Nanobody mutations against a Bacteroidota nucleotidyl transferase domain protein

The target is a polymerase nucleotidyl transferase domain-containing protein from an unclassified Bacteroidota organism.

Target sequence, possibly a single domain: MSKLSLPNLPHAQLTSFCDRRGILELAIFGSAVRGELRPDSDLDVLVSFEPDRSVSLLDLAEMELEMEEICGREVEIVTHRAVEASENTIRRKEILESAQPIIQRSAREC

Starting nanobody, numbered sequentially along the chain: EVQLVESGGGLVQAGGSLRLSCVASGIKSKRPRIAWYRQPPGNERDWVATIMTFLTEYADSVKGRFTVSRDNAKNTLYLQMNSLEPEDTATYYCWDLRKKIWGQGTLVTVSS

This is the structural model for those sequences.
């Protein structure tokens, strides 16, 4: 039973965003993965950063706002680290099992 | 239109406590993103704390002494300041990350 396609997102702009912000993997989860993303729906995004990347909450808030400009809708960023550390095991499993990567980058060589 | 009004500042002795309020109006987003900053006399504004829907973060200099919280019914954010030191003397501001606006500020003076 095929019925769903990923939302039509501006891939080139998101790739550039990930490069600038040190994001190795950007994935979507939640309603966007399971079905149509309505024009007024929020986009739930799971991000994984480069290993040496130190990211503050202020940085995350700025990233959410930048992604909102790129995607044209409100965005909620959840980091992979925060999901793995979450005590809510049901939500953790749901996110990690359902997330669909849309941007993946190789880590920069050191 | 988004407006931020800080209040609760005043004179307090070192070791004391004070609670600041930031009343927000005109916010359209369901996920407000607000930061507390402070400007010591003659200095630039320094970041103090950030609050998002479910997460908070603090500058190292205030961690363990300051706590942010939110009362959604009142559209108010609070900064609880404990164990105050003279170095905490500053005008304290709210900053709305989305609209990039400051409140008017509230002065905190900590005497030794």
């Amino acid at each position: 039973m095929s019925k769903l396609s990923l939302p039509n997102l501006p891939h080139a702009q998101l790739t550039s965003f990930c490069d600038r912000r040190g994001i190795l993997e950007l994935a979507i989860f939640g309603s966007a993965v399971r079905g149509e993303l309505r024009p007024d729906s929020d986009l739930d995004v799971l991000v994984s950063f480069e290993p040496d990347r130190s990211v503050s909450l202020l940085d995350l808030a700025e990233m959410e706002l930048e992604m909102e400009e790129i995607c044209g809708r409100e965005v909620e960023i959840v980091t992979h680290r925060a999901v793995e550390a979450s005590e809510n095991t049901i939500r953790r499993k749901e996110i990690l099992e359902s997330a669909q990567p849309i941007i993946q980058r190789s880590a920069r060589e050191c | 239109e988004v407006q931020l009004v800080e209040s609760g500042g005043g004179l307090v002795q070192a070791g004391g406590s004070l609670r600041l309020s930031c009343v927000a109006s005109g916010i359209k987003s369901k996920r407000p993103r607000i930061a507390w900053y402070r400007q010591p006399p003659g200095n630039e504004r320094d970041w103090v704390a950030t609050i998002m829907t479910f997460l908070t973060e603090y500058a190292d200099s205030v961690k363990g002494r300051f706590t942010v919280s939110r009362d959604n019914a009142k559209n108010t954010l609070y900064l609880q300041m404990n164990s105050l030191e003279p170095e905490d003397t500053a005008t304290y501001y709210c900053w709305d990350l989305r609209k990039k606006i400051w409140g008017q500020g509230t002065l905190v003076t900590v005497s030794s």

All structures and outcomes here are computational predictions from a structural model, plausible but not measured experimentally.

The first mutant carries E57R in CDR2, where the binder's glutamate rests against target S56 and L57 and hydrogen bonds to the L57 backbone. It ranks worse than the starting design. No reliable binding mode emerges, perhaps because arginine cannot accept a backbone hydrogen bond as a carboxylate can.

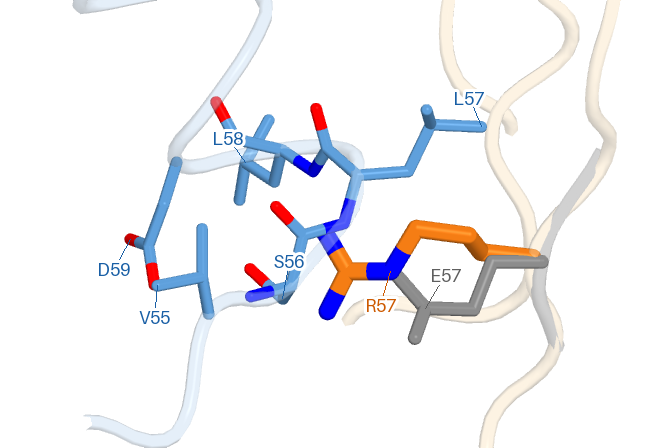
E57R overlaid on the earlier pose near target S56, L57 and L58, with the old side chain gray, the new one orange and target residues blue. Here and below, any dashes link polar atoms that lie close in one sampled model; only those that persist from model to model count as bonds in the text.

The next mutant combines S29H and R33I in CDR1 with M52W in CDR2. Originally, S29 hydrogen bonds to target E74, R33 engages E64 and the V75 backbone, and M52 touches L57. The score is essentially unchanged, so the starting design remains the current lead. H29 now leans on target E74, I33 on A61, and W52 on L60 and E64, while binder R98 picks up a salt bridge to E64. New nonpolar contacts may offset the lost polar ones.

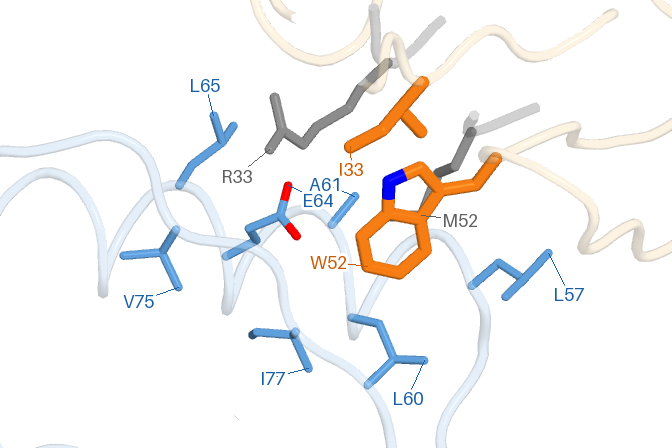
M52W and R33I with target L57, L60, A61 and E64.

L55R replaces a CDR2 leucine lying against target L57. This mutant underperforms in silico. The model cannot place it reliably, suggesting that a long, positive side chain fits poorly here.

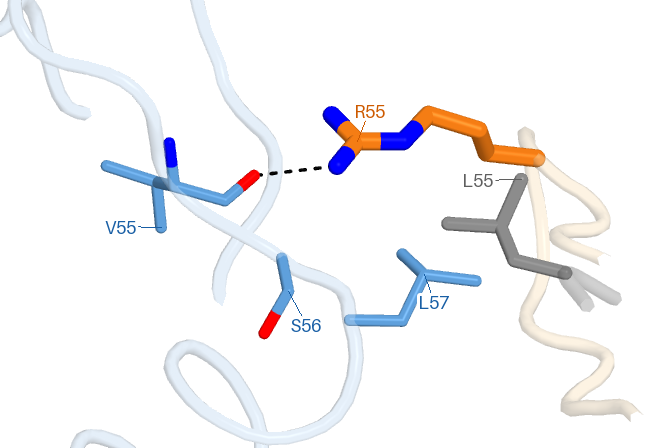
L55R with target V55, S56 and L57.

L55D puts a short, acidic side chain at the same position beside target L57. It ranks far better and becomes the current lead. D55 still touches L57, but binder F54 gains contact with target I95, and binder R33 trades its V75 hydrogen bond and packing against E64 for a salt bridge to E76. Since aspartate gains no partner of its own, the benefit may come from how the loop sits.

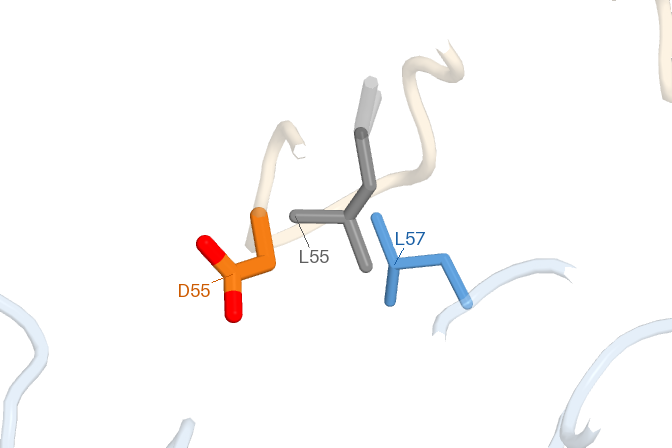
L55D beside target L57.

S29Y, R31L and L97A are applied together. In the current lead, S29 hydrogen bonds to target E74, R31 pairs with D44 and E76, and L97 in CDR3 lies on L58 and A61. The combination is inferior by the score. Neither Y29 nor L31 keeps a lasting contact, and A97 only grazes the target helix. Lost charge pairing and reduced packing could both contribute.

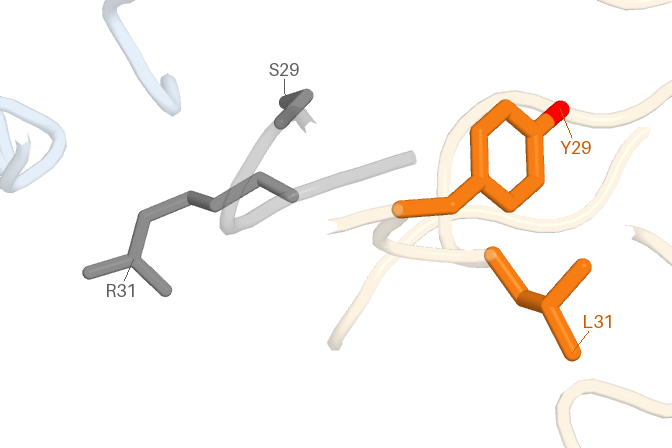
R31L and S29Y, with the old binder overlaid on the new pose and no target residue near enough to draw.

Another mutant joins S29Y to the CDR3 mutations R98K and K100A. S29 bonds to target E74, R98 touches L65 and pairs with E68 and E74, and K100 pairs with E62. This set is predicted to weaken binding greatly. K98 preserves both salt bridges, whereas Y29 and A100 have no persistent partners. Those two losses are plausible causes, though no mutation is isolated.

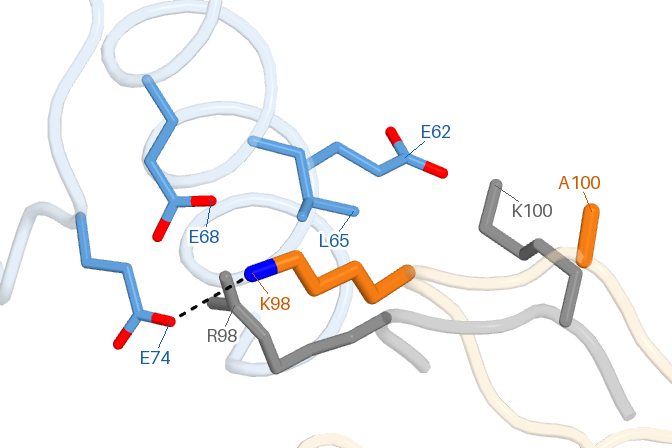
R98K and K100A with target E62, L65, E68 and E74.

S29E alone changes the serine that hydrogen bonds to target E74. The mutant ranks worse. E29 merely rests against E74, and binder R33 shifts from target E76 toward E68. Replacing a hydrogen bond with two neighboring negative charges is the likely cost.

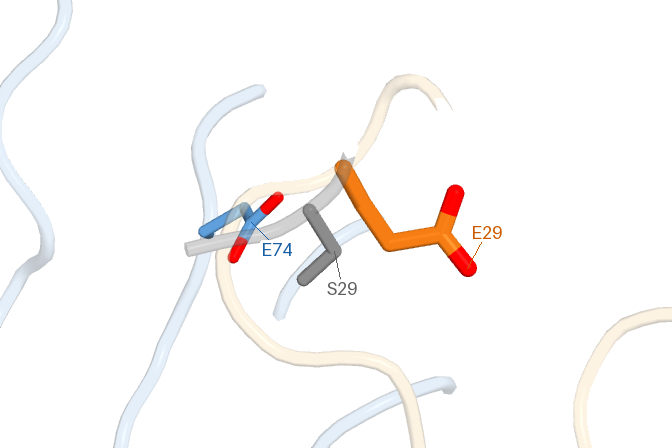
S29E beside target E74.

K30R in CDR1 and T56P in CDR2 alter peripheral residues: K30 brushes target D42 and E74, and T56 brushes L57. The pair underperforms by a wide margin in silico, and its placement is uncertain. Such faint contacts do not explain the result, although proline might distort the backbone between binder D55 and E57.

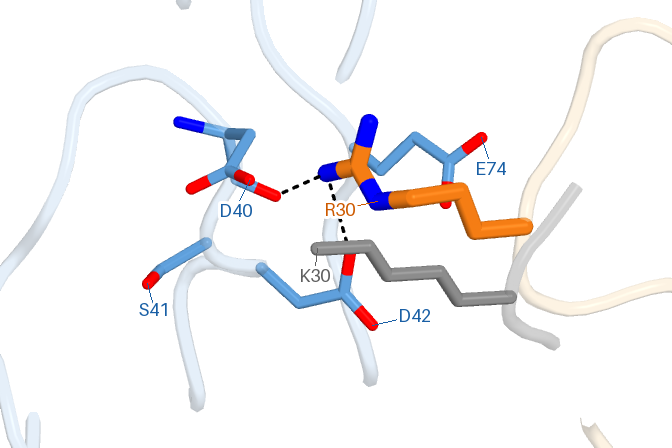
K30R with target D40, S41, D42 and E74.

R33G, R98L and K100L replace three basic residues. R33 pairs with target E64 and E76, R98 with E68 and E74, and K100 with E62. The mutant is far inferior by the score, with no dependable binding mode. Removing so much positive charge opposite an acidic surface probably costs too many salt bridges at once.

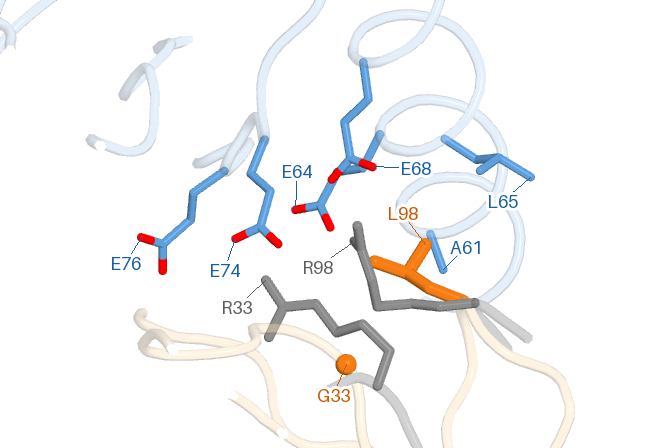
R98L and R33G with target E64, L65, E68, E74 and E76.

The next combination is K30F, R33F and E57D. K30 lies at the fringe of target D42 and E74, R33 pairs with E64 and E76, and binder E57 bonds to the target L57 backbone. It ranks much worse, and the model finds no convincing placement. Phenylalanines cannot pair with the acids, and aspartate may be too short for the backbone bond, but these effects cannot be separated.

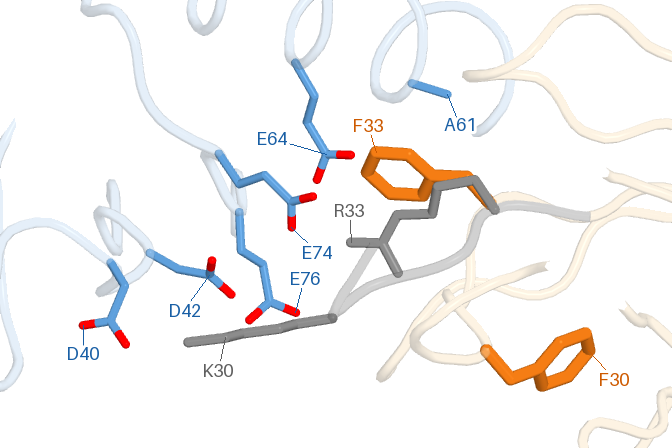
R33F and K30F overlaid on the earlier pose near target D42, E64, E74 and E76.

D55L restores the original leucine beside target L57, while L97I changes the residue lying on L58 and A61. Together they are predicted to weaken binding. Both new side chains keep the same partners, so contacts offer no explanation. Undoing the earlier gain from D55 may be responsible, leaving the effect of isoleucine unclear.

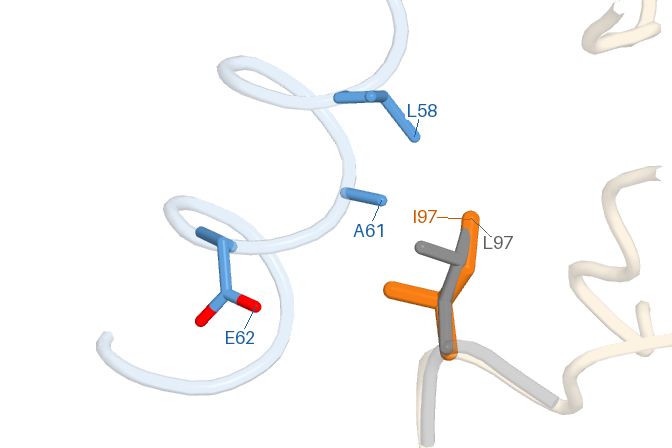
L97I with target L58, A61 and E62.

M52L changes a methionine that sits against target L57 and L60. It underperforms the current lead in silico. L52 touches the same two leucines, so the cause is not evident; the branched side chain may fit less easily in this version of the loop.

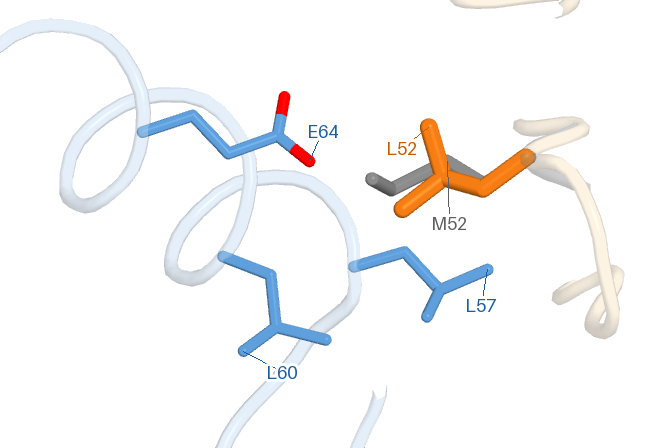
M52L with target L57, L60 and E64.

M52L is then combined with its CDR2 neighbors T53G and F54D. Besides the contacts of M52 with target L57 and L60, T53 hydrogen bonds to E76, and F54 lies against V78, A82, R91 and I95. This mutant is superior by the score, and all three mutations enter the current lead. G53 and D54 make no lasting contact, but L52 now also reaches target A61 and E64. Binder R31 gains a salt bridge to E64, and R33 switches from E76 to E74. Because M52L alone ranks worse, the neighboring mutations probably let the loop seat leucine differently.

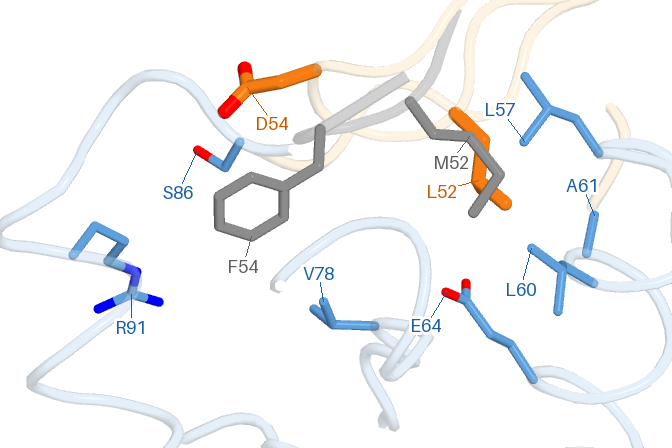
M52L and F54D with target L57, L60, A61, E64, V78 and R91.

L97S and R98I change adjacent CDR3 residues. L97 covers target L58 and A61, while R98 touches L65 and pairs with E68. The mutant ranks worse. S97 hardly reaches the helix, and I98 keeps L65 but cannot form the salt bridge. Binder R33 moves to target E68, and both it and S29 lose E74. Weaker nonpolar packing and disrupted polar contacts probably share the blame.

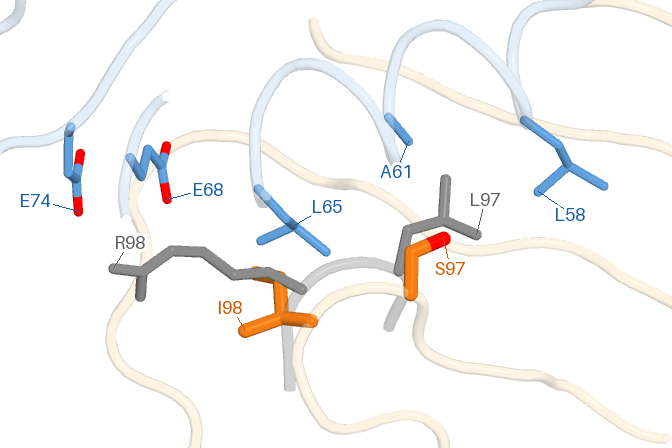
L97S and R98I with target L58, A61, L65, E68 and E74.

L97V and K99H change the leucine on target L58 and A61 and a CDR3 lysine with no regular partner. The pair outperforms the current lead in silico and replaces it. V97 sits against target A61, E62 and L65, and binder R33 also settles onto A61 and L65, although K100 loses its salt bridge to E62. H99 remains out of steady contact. A compact nonpolar residue at 97 may fit the helix better, but an indirect contribution from histidine is possible.

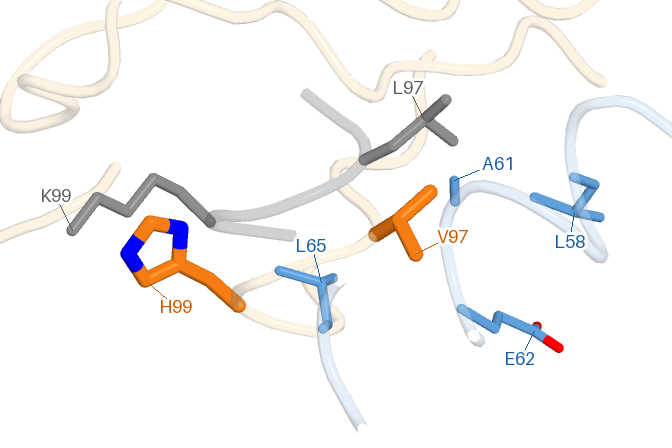
L97V and K99H with target L58, A61, E62 and L65.

R33V is paired with E57I. R33 lies on target A61 and L65 and pairs with E64 and E74, while binder E57 bonds to the target L57 backbone. The mutations are predicted to weaken binding sharply, and no trustworthy pose results. Neither replacement can make those polar interactions, and losing both sets together is the likely problem.

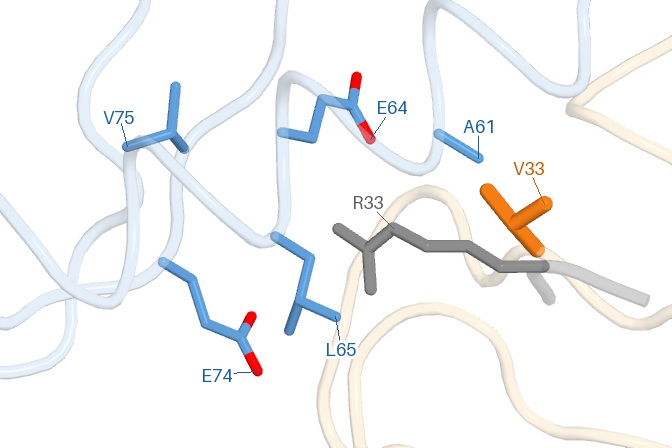
R33V with target A61, E64, L65, E74 and V75.

The best design overall carries M52L, T53G, F54D, L55D, L97V and K99H. It ranks far better than the start, and the model is confident in its interface.

Its sequence: EVQLVESGGGLVQAGGSLRLSCVASGIKSKRPRIAWYRQPPGNERDWVATILGDDTEYADSVKGRFTVSRDNAKNTLYLQMNSLEPEDTATYYCWDVRHKIWGQGTLVTVSS

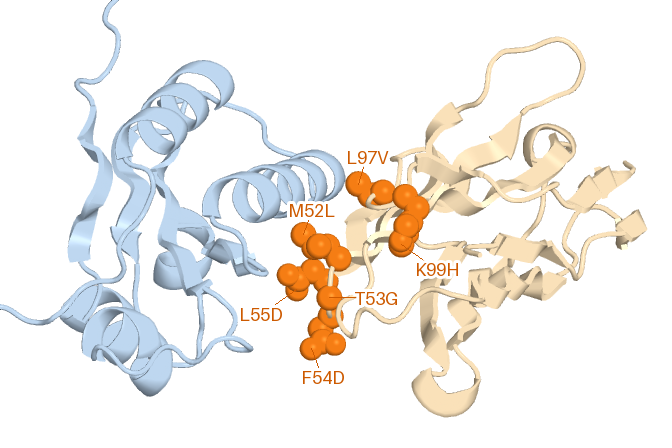
The final complex, with the target pale blue, the binder pale orange and side chains that differ from the start as orange spheres.

The predictions favor a binder that covers the target's nonpolar helical patch at L57, L60, A61 and L65 and brings positive charge to the surrounding E64, E68, E74 and E76. Binder R31, R33 and R98 supply the salt bridges. T50 touches target L57, while L52 and V97 provide moderately sized nonpolar side chains against the helix, with L52 favored only alongside G53 and D54. Position 55 prefers aspartate to leucine or arginine, and glutamate at binder position 57 supplies a hydrogen bond to the target backbone.

The same predictions argue against an acid at binder position 29 and against stripping several basic residues at once. Every mutant that replaces binder E57, or puts alanine or serine at 97, also ranks worse, though most carry other mutations. R33 gives way to isoleucine without a net penalty in one combination, so these preferences depend on the surrounding residues.